# Side-chain changes in a minibinder against a DUF1997 protein

The binder covered a largely hydrophobic surface of its target, a DUF1997 domain-containing protein from Cyanobacteriota, where a long helix lay beside several strands and basic residues lined the rim. All structures and binding effects described here were predicted by computation, not measured in a laboratory.

Target sequence: MVKFEAEQSIKFWVENQSIALHHYLKQPQRLVKALVDANQVEVLAPDQFRLKMRPMRFLMLSIQPVVDLRVWSGELGRVFLKSTGCQIRGCDYIGQRFALHLDGFLESESHGAQTQLQGTAFLQVDVDIPSALALTPRPVIEMAGNSLLKGVLQTMKQRLCWRLISDYQKWCTDMPTAPALSVEPLSN

Starting binder sequence: DEEEEITEEQMEFFKEAVDFFAEFVKNGGDEDSEENKKFEDKQTKFFEKNDFSFAFFFFIVFAA

Structure prediction before any mutation:
Amino acid sequence: MVKFEAEQSIKFWVENQSIALHHYLKQPQRLVKALVDANQVEVLAPDQFRLKMRPMRFLMLSIQPVVDLRVWSGELGRVFLKSTGCQIRGCDYIGQRFALHLDGFLESESHGAQTQLQGTAFLQVDVDIPSALALTPRPVIEMAGNSLLKGVLQTMKQRLCWRLISDYQKWCTDMPTAPALSVEPLSN
Amino acid sequence: DEEEEITEEQMEFFKEAVDFFAEFVKNGGDEDSEENKKFEDKQTKFFEKNDFSFAFFFFIVFAA
Repeated sequence: MVKFEAEQSIKFWVENQSIALHHYLKQPQRLVKALVDANQVEVLAPDQFRLKMRPMRFLMLSIQPVVDLRVWSGELGRVFLKSTGCQIRGCDYIGQRFALHLDGFLESESHGAQTQLQGTAFLQVDVDIPSALALTPRPVIEMAGNSLLKGVLQTMKQRLCWRLISDYQKWCTDMPTAPALSVEPLSN
Repeated sequence: DEEEEITEEQMEFFKEAVDFFAEFVKNGGDEDSEENKKFEDKQTKFFEKNDFSFAFFFFIVFAA
């Protein structure tokens, strides 16, 4: 069993719009669809989503990664993310030897005309490989894999800075000053 | 239509990653070095152009 992991944190400012950012953040389905292509997202429940990655083929190997997530709103304007499963469709052998764990949170704090968003995400991948099939020295592979996971998290961090802000502004423009129906959580 | 072949550019990226960390391990590299930061930028730009399924490909090679 080889373990690969990465952790990334983010902090950035969002200009408040006609509706406070924390109301926007209480919509898990909208958040997921803003950050991942909507055609890749299957809604399993109000807080549960299935991300179907693009199928890939290399030589005779054909796979489609599928990641199940739970995304929900907590107290104090927090948004939580947790992986609930991962499949490698197209190859059961690999799917049985591959596991993915993703945990994260995002929280907001209002500062007058702006809101600060900050959060942390942790991504781990476990691969159970026969040692006789290792193609590269173990330390090199571990660092390359860890760096790759960091790259995934950094890409999502950039999407938060661009896509979330853009979608928040669009959401406020599309809503004629009416409060969002998702404002039932404990927060004001 | 829906399925995508791994391109030569995508394969070159993974080879570059392995080569980079082979030198990093060999030379006792520094995570805060300018070389490491430049590689991290390149990696982020790669994922802006490519689907996240390519990250799974790297790990799947070791499972096979």

The 64-residue binder had three helices. The first two rested on the long target helix, the third lay between that helix and the strands, and an acidic N-terminal loop ran alongside target R54 to R57. Each candidate was made from the best design so far, the incumbent, and compared with it.

## F21→M, V25→I, T44→V and S53→F

Binder F21 and V25 covered the target helix between P139 and S147, while binder T44 and S53 hydrogen-bonded to target Q154 and the R54 backbone, respectively. Introduced together, F21→M, V25→I, T44→V and S53→F compromised predicted affinity. No reliable pose emerged, and no single mutation could be blamed.

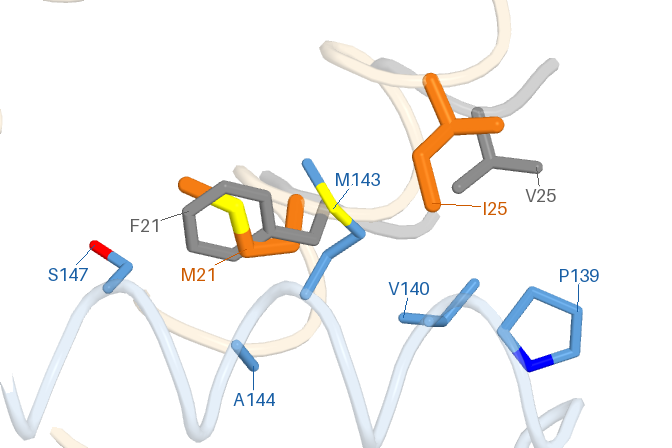
F21→M and V25→I are shown near target P139, V140, M143 and S147, with old side chains gray, new ones orange and target residues blue. The close-ups each come from a single predicted structure, whose polar contacts are dashed; the discussion ignores those that don't recur across predictions.

## F57→E and F58→T

In the third helix, binder F57 touched target F58, and binder F58 lay against target A144, G145 and L148. The predicted effect of F57→E with F58→T on binding was negative. The binder could not be placed with confidence, perhaps because polar side chains suited this greasy surface poorly.

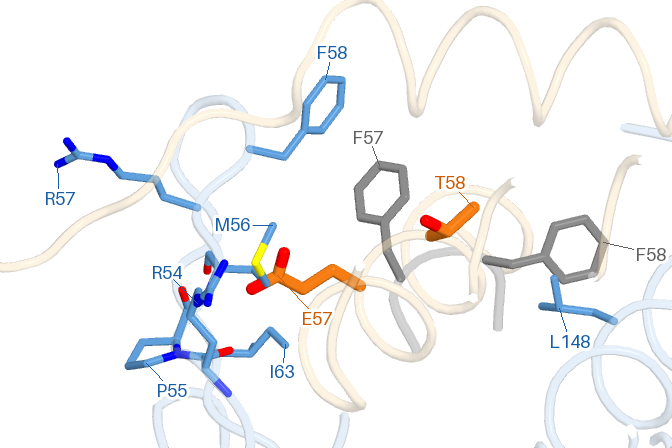
F57→E and F58→T, laid onto the earlier pose, appear with target M56, F58, I63 and L148.

## F47→Y

Binder F47, in the second helix, contacted target L148, G151, V152 and T155. Candidate F47→Y was predicted to be affinity-lowering. The tyrosine lost target L148, as did binder Q43 and A55, although binder D51 gained a salt bridge to target R54. Accommodating the hydroxyl may have loosened the packing around target L148.

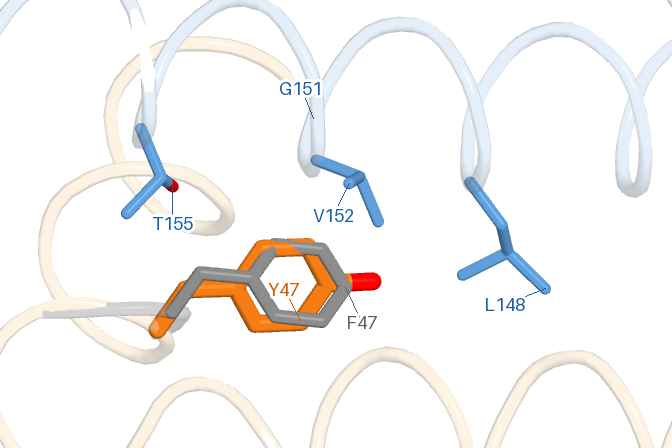
F47→Y is shown beside target L148, G151, V152 and T155.

## F21→L

The ring of binder F21, in the first helix, lay across target M143, A144 and S147. Introduced alone, F21→L reduced computed affinity. The pose was uncertain, but leucine plausibly covered this stretch of helix less well than a flat ring.

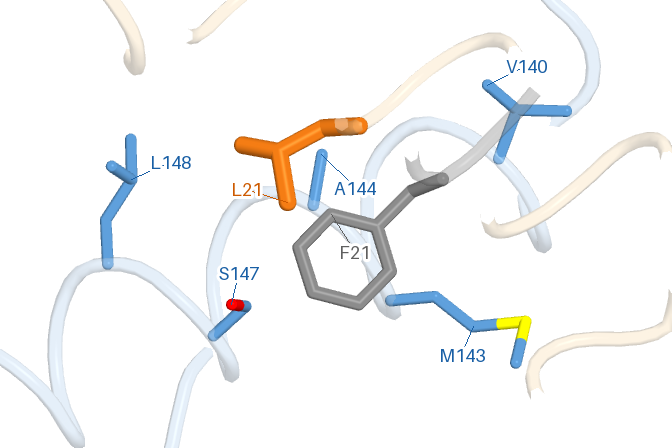
F21→L is shown with target V140, M143, A144, S147 and L148.

## F21→Y

The mutation F21→Y added a hydroxyl to the same ring over target M143, A144 and S147. Its modelled effect on binding was neutral, and the starting design remained the incumbent. Tyrosine kept those contacts and hydrogen-bonded to target S147, a gain possibly offset by the cost of stripping water from the hydroxyl.

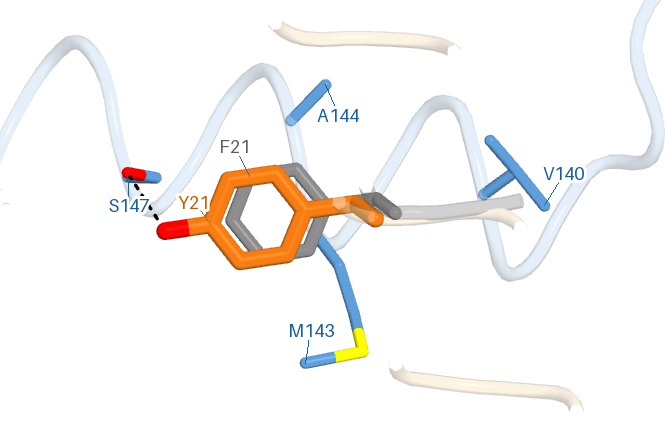
F21→Y appears beside target V140, M143, A144 and S147.

## F52→P

Binder F52 began the third helix and touched target V152, T155, M156 and R159. Candidate F52→P was predicted to be strongly affinity-enhancing and became the incumbent. Proline retained these partners except M156, and binder S53 reached target M53. The contacts hardly explained so large a gain; proline, often favorable in a helix's first turn, may have steadied the backbone.

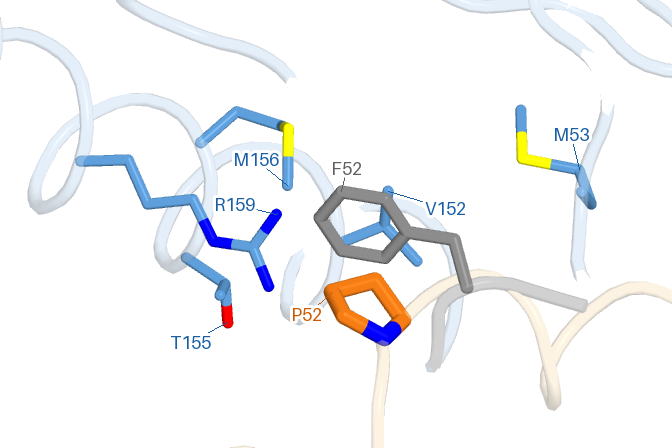
F52→P is shown among target M53, V152, T155, M156 and R159.

## F21→L and A64→I

Binder F21 still covered target M143, A144 and S147, whereas the binder's terminal A64 only grazed target V127, I129 and P130. Introduced into the new incumbent, F21→L and A64→I severely compromised predicted affinity. No dependable pose was found. The earlier result for F21→L made ring loss the likelier cause, without clearing A64→I.

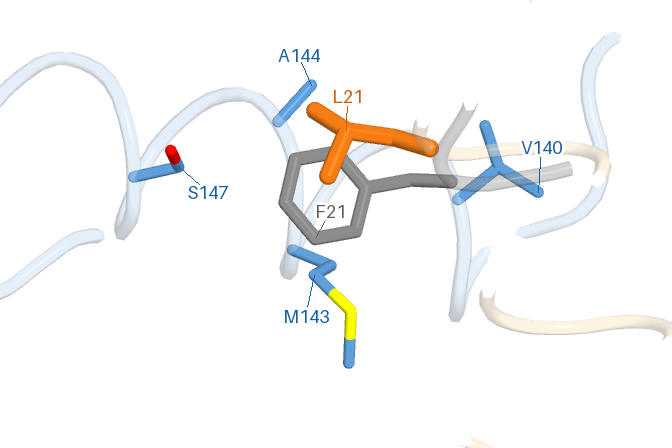
F21→L is drawn with target V140, M143, A144 and S147.

## A17→L and F62→L

Binder A17, in the first helix, scarcely reached target A144, and binder F62, in the third, now only brushed target L133 and I141. The computed effect of A17→L with F62→L on binding was positive, and both were carried forward. Binder L17 settled on target A144 and L148, and binder L62 on target F4, I129 and I141, although binder F58 lost target A144 and G145. Closer hydrophobic fit at either position could have accounted for the gain.

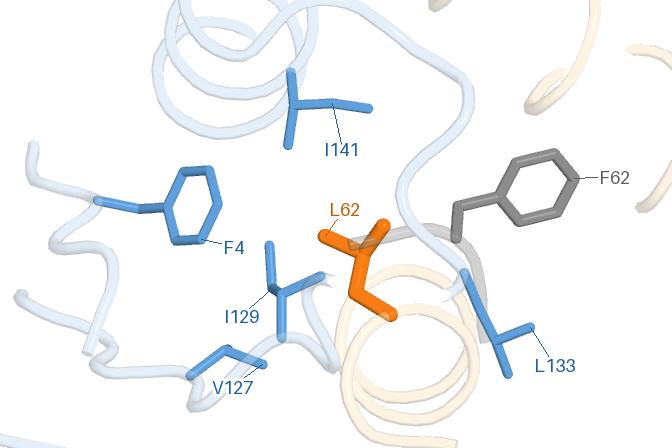
F62→L is shown among target F4, V127, I129, L133 and I141.

## F56→S

Binder F56, in the third helix, nestled among target M53, P65, V67, F98 and L100. Candidate F56→S was predicted to be affinity-preserving and was not adopted. Serine made only glancing contact there, while binder F57 gained target M56 and binder A64 gained target F58. These adjustments may have compensated for the missing ring.

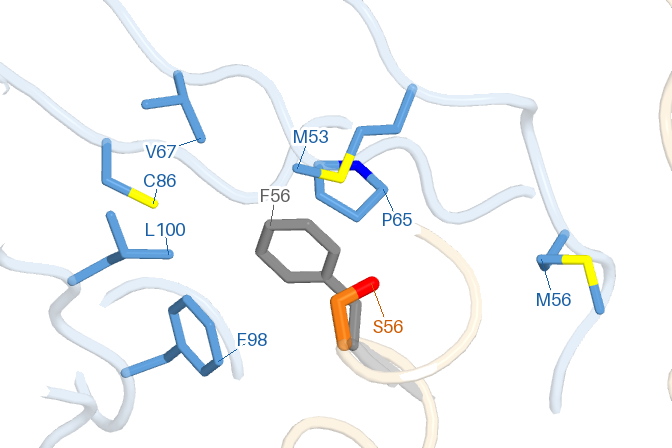
F56→S appears with target M53, P65, V67, F98 and L100.

## E3→D, E5→D, F57→W and A64→H

Binder E3 and E5 formed salt bridges with target R57, binder F57 touched target F58, and binder A64 was barely engaged. Introduced together, E3→D, E5→D, F57→W and A64→H conserved modelled affinity, so the incumbent stood. The tryptophan spread over target M56, F58 and I63, and the histidine met target F58 and L59. Binder D3 lacked the salt bridge, however, and the loop lost some backbone hydrogen bonding, so gains and losses may have cancelled.

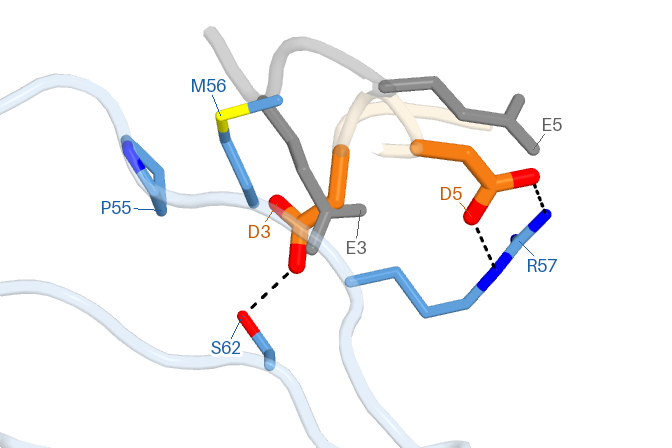
E3→D and E5→D are shown alongside target P55, M56, R57 and S62.

## E5→A, F13→L, L17→D and L62→F

Binder E5 paired with target R57, and binder F13 skimmed target L148. Binder L17 sat on target A144 and L148, and binder L62 on target F4, I129 and I141. The predicted effect of E5→A, F13→L, L17→D and L62→F on binding was strongly negative. Without a trustworthy pose the cause remained open, though a charge facing hydrophobic surface at binder position 17 was a reasonable suspect.

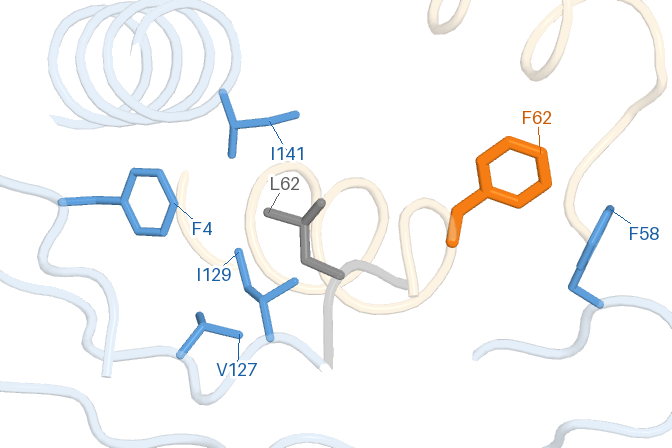
L62→F, laid onto the earlier pose, appears with target F4, F58, V127, I129 and I141.

## Q43→S and F47→Y

In the second helix, binder Q43 hydrogen-bonded to target S147, and binder F47 covered target L148, G151, V152 and T155. The candidate bearing Q43→S and F47→Y was computed to be affinity-preserving and was set aside. Serine made no lasting contact and tyrosine kept only target L148 and G151, but binder F56 and F57 gained target M56. Since F47→Y alone had been unfavorable, its cost apparently depended on the surrounding sequence.

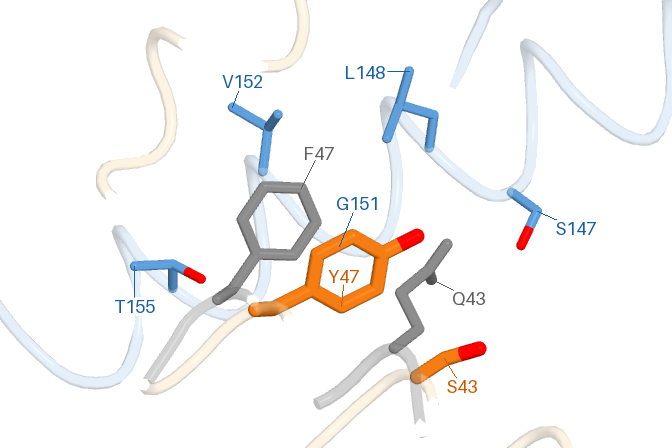
Q43→S and F47→Y are shown against target S147, L148, G151, V152 and T155.

## V25→I and F59→Q

Binder V25 touched target V140 and M143, while binder F59 filled a pocket formed by target F4, F98, V125, V127, G145, L148 and L149. Introduced into the binder, V25→I and F59→Q left predicted affinity about the same, and neither was kept. Isoleucine added target P139. Glutamine retained target F4, V125 and L149 and hydrogen-bonded to the target G145 backbone, which may have eased the burial of its amide.

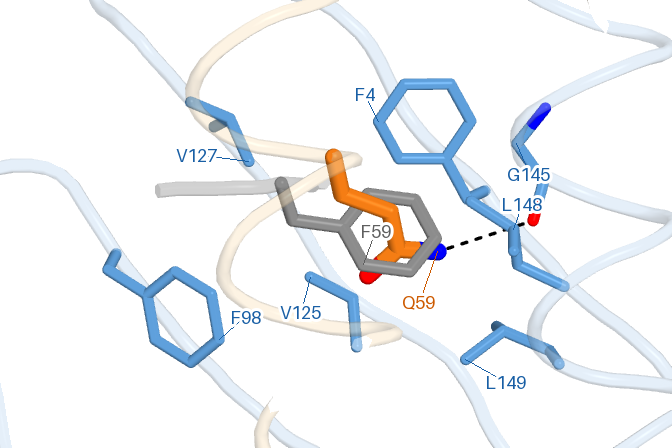
F59→Q is shown among target F4, F98, V125, V127, G145, L148 and L149.

## E4→Q, V18→L, S53→Y and I60→V

Binder E4 formed a salt bridge with target R54, and binder V18 lay loosely near target T136, V140 and A144. Binder S53 touched target M53, and binder I60 touched target I63, I88 and I94. The modelled effect of E4→Q, V18→L, S53→Y and I60→V on binding was strongly negative. The salt bridge vanished and the binder shifted, with the tyrosine on target V152 and M156 and the new valine on target F98 and V127. Bulk at binder position 53 may have displaced the third helix, consistent with the candidate containing S53→F, though neither mutation was isolated.

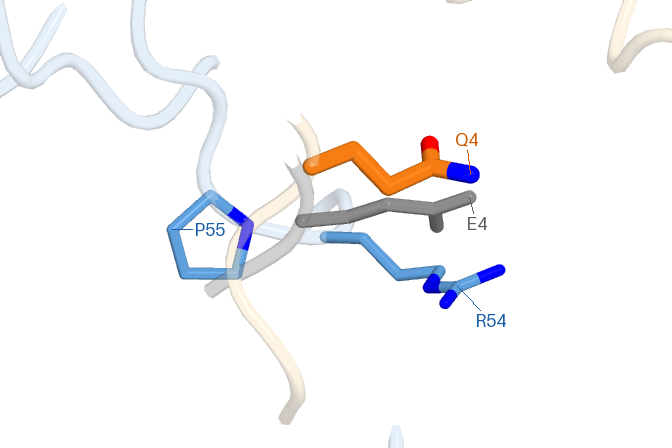
E4→Q is shown next to target R54 and P55.

## E2→M and Q43→R

Binder E2 made only passing contact with target R54 and P55, and binder Q43 hydrogen-bonded to the side chain and backbone of target S147. The candidate with E2→M and Q43→R was predicted to be affinity-enhancing and became the incumbent. Methionine stayed peripheral. Arginine kept the bonds to target S147, bonded to target Q154 and lay along target S147, K150 and G151. Its longer reach was the likelier source of the gain, despite the like charge of target K150, but the mutations were not separated.

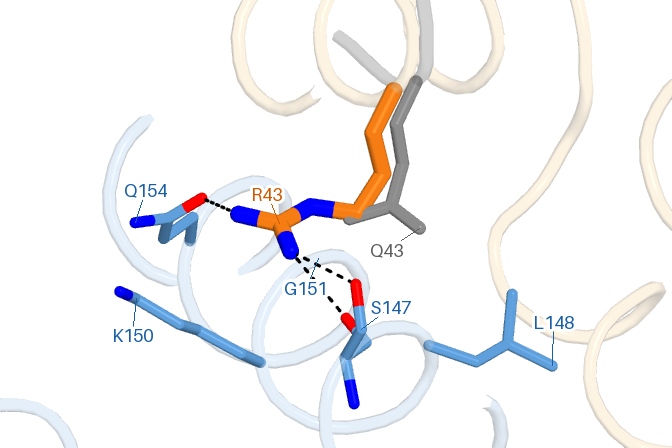
Q43→R appears with target S147, L148, K150, G151 and Q154.

## V18→L

Binder V18, in the first helix, was just within reach of target T136, V140 and A144. Introduced alone, V18→L conserved computed affinity and was not retained. Leucine likewise only grazed target V140 and A144. This suggested that it had not driven the large loss when combined with E4→Q, S53→Y and I60→V.

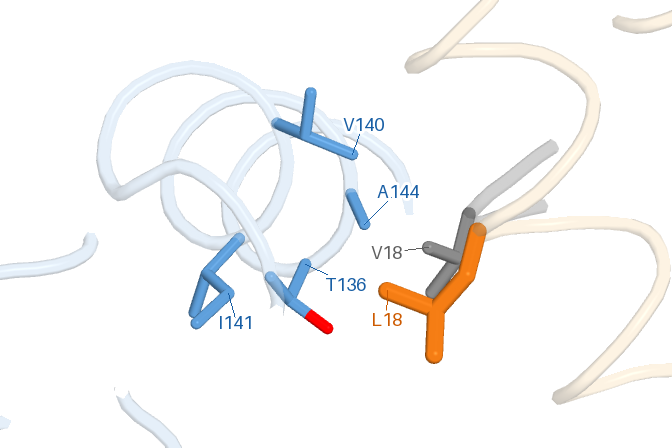
V18→L is shown near target T136, V140, I141 and A144.

## I6→L, F24→L, V25→L and V61→A

Binder I6 brushed target R57, binder F24 and V25 shared target M143, with the valine also on target V140, and binder V61 had no consistent partner. The predicted effect of I6→L, F24→L, V25→L and V61→A on binding was positive, and all were kept. Binder L6 and L24 made little or no contact, binder L25 moved to target P139, and binder A61 and I60 both met target F58. The smaller alanine may have let the third helix sit closer, although individual contributions were unresolved.

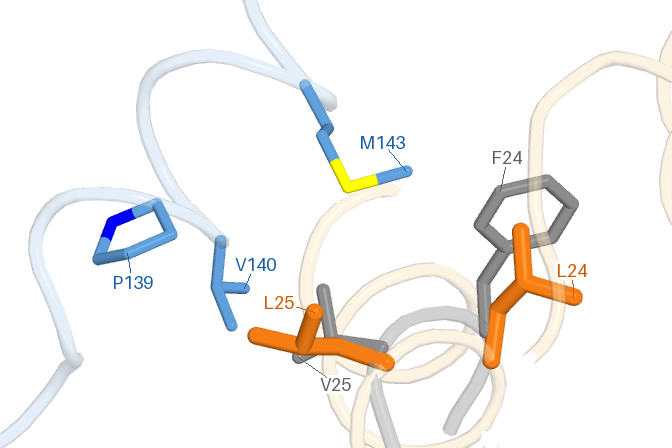
F24→L and V25→L are shown beside target P139, V140 and M143.

## The final design and the target's preferences

This last candidate was the best overall, with predicted binding far better than that of the start. It carried E2→M, I6→L, A17→L, F24→L, V25→L, Q43→R, F52→P, V61→A and F62→L.

Final binder sequence: DMEEELTEEQMEFFKELVDFFAELLKNGGDEDSEENKKFEDKRTKFFEKNDPSFAFFFFIALAA

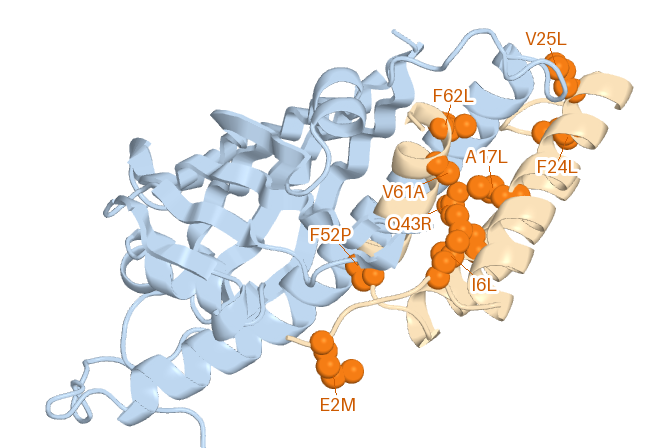
The whole final complex is shown with the target pale blue, the binder pale orange and side chains that differ from the start as orange spheres.

Along the long target helix, the predictions favored hydrophobic cover: an aromatic ring at binder position 21 over target M143, A144 and S147, with binder L17 and F47 around target L148. In the third helix, the clearest preference was for proline at binder position 52. Binder A61 against target F58 and binder L62 against target F4, I129 and I141 were also favored, though only as parts of combined changes. Binder F56 and F59 made broad contacts, yet candidates with serine and glutamine there, respectively, held their predicted affinity.

At the rim, the favored designs offered a long hydrogen-bond donor at binder position 43, spanning target S147 and Q154, acidic partners for target R57, K150 and R159, and backbone pairing between binder E4 and target P55 and R57. The predictions argued against leucine at binder position 21 and gave no reason to prefer tyrosine at 47. More tentatively, because the evidence came from combined mutations, they disfavored aspartate at binder position 17, a bulky ring at 53, and polar replacements at 57 and 58 together.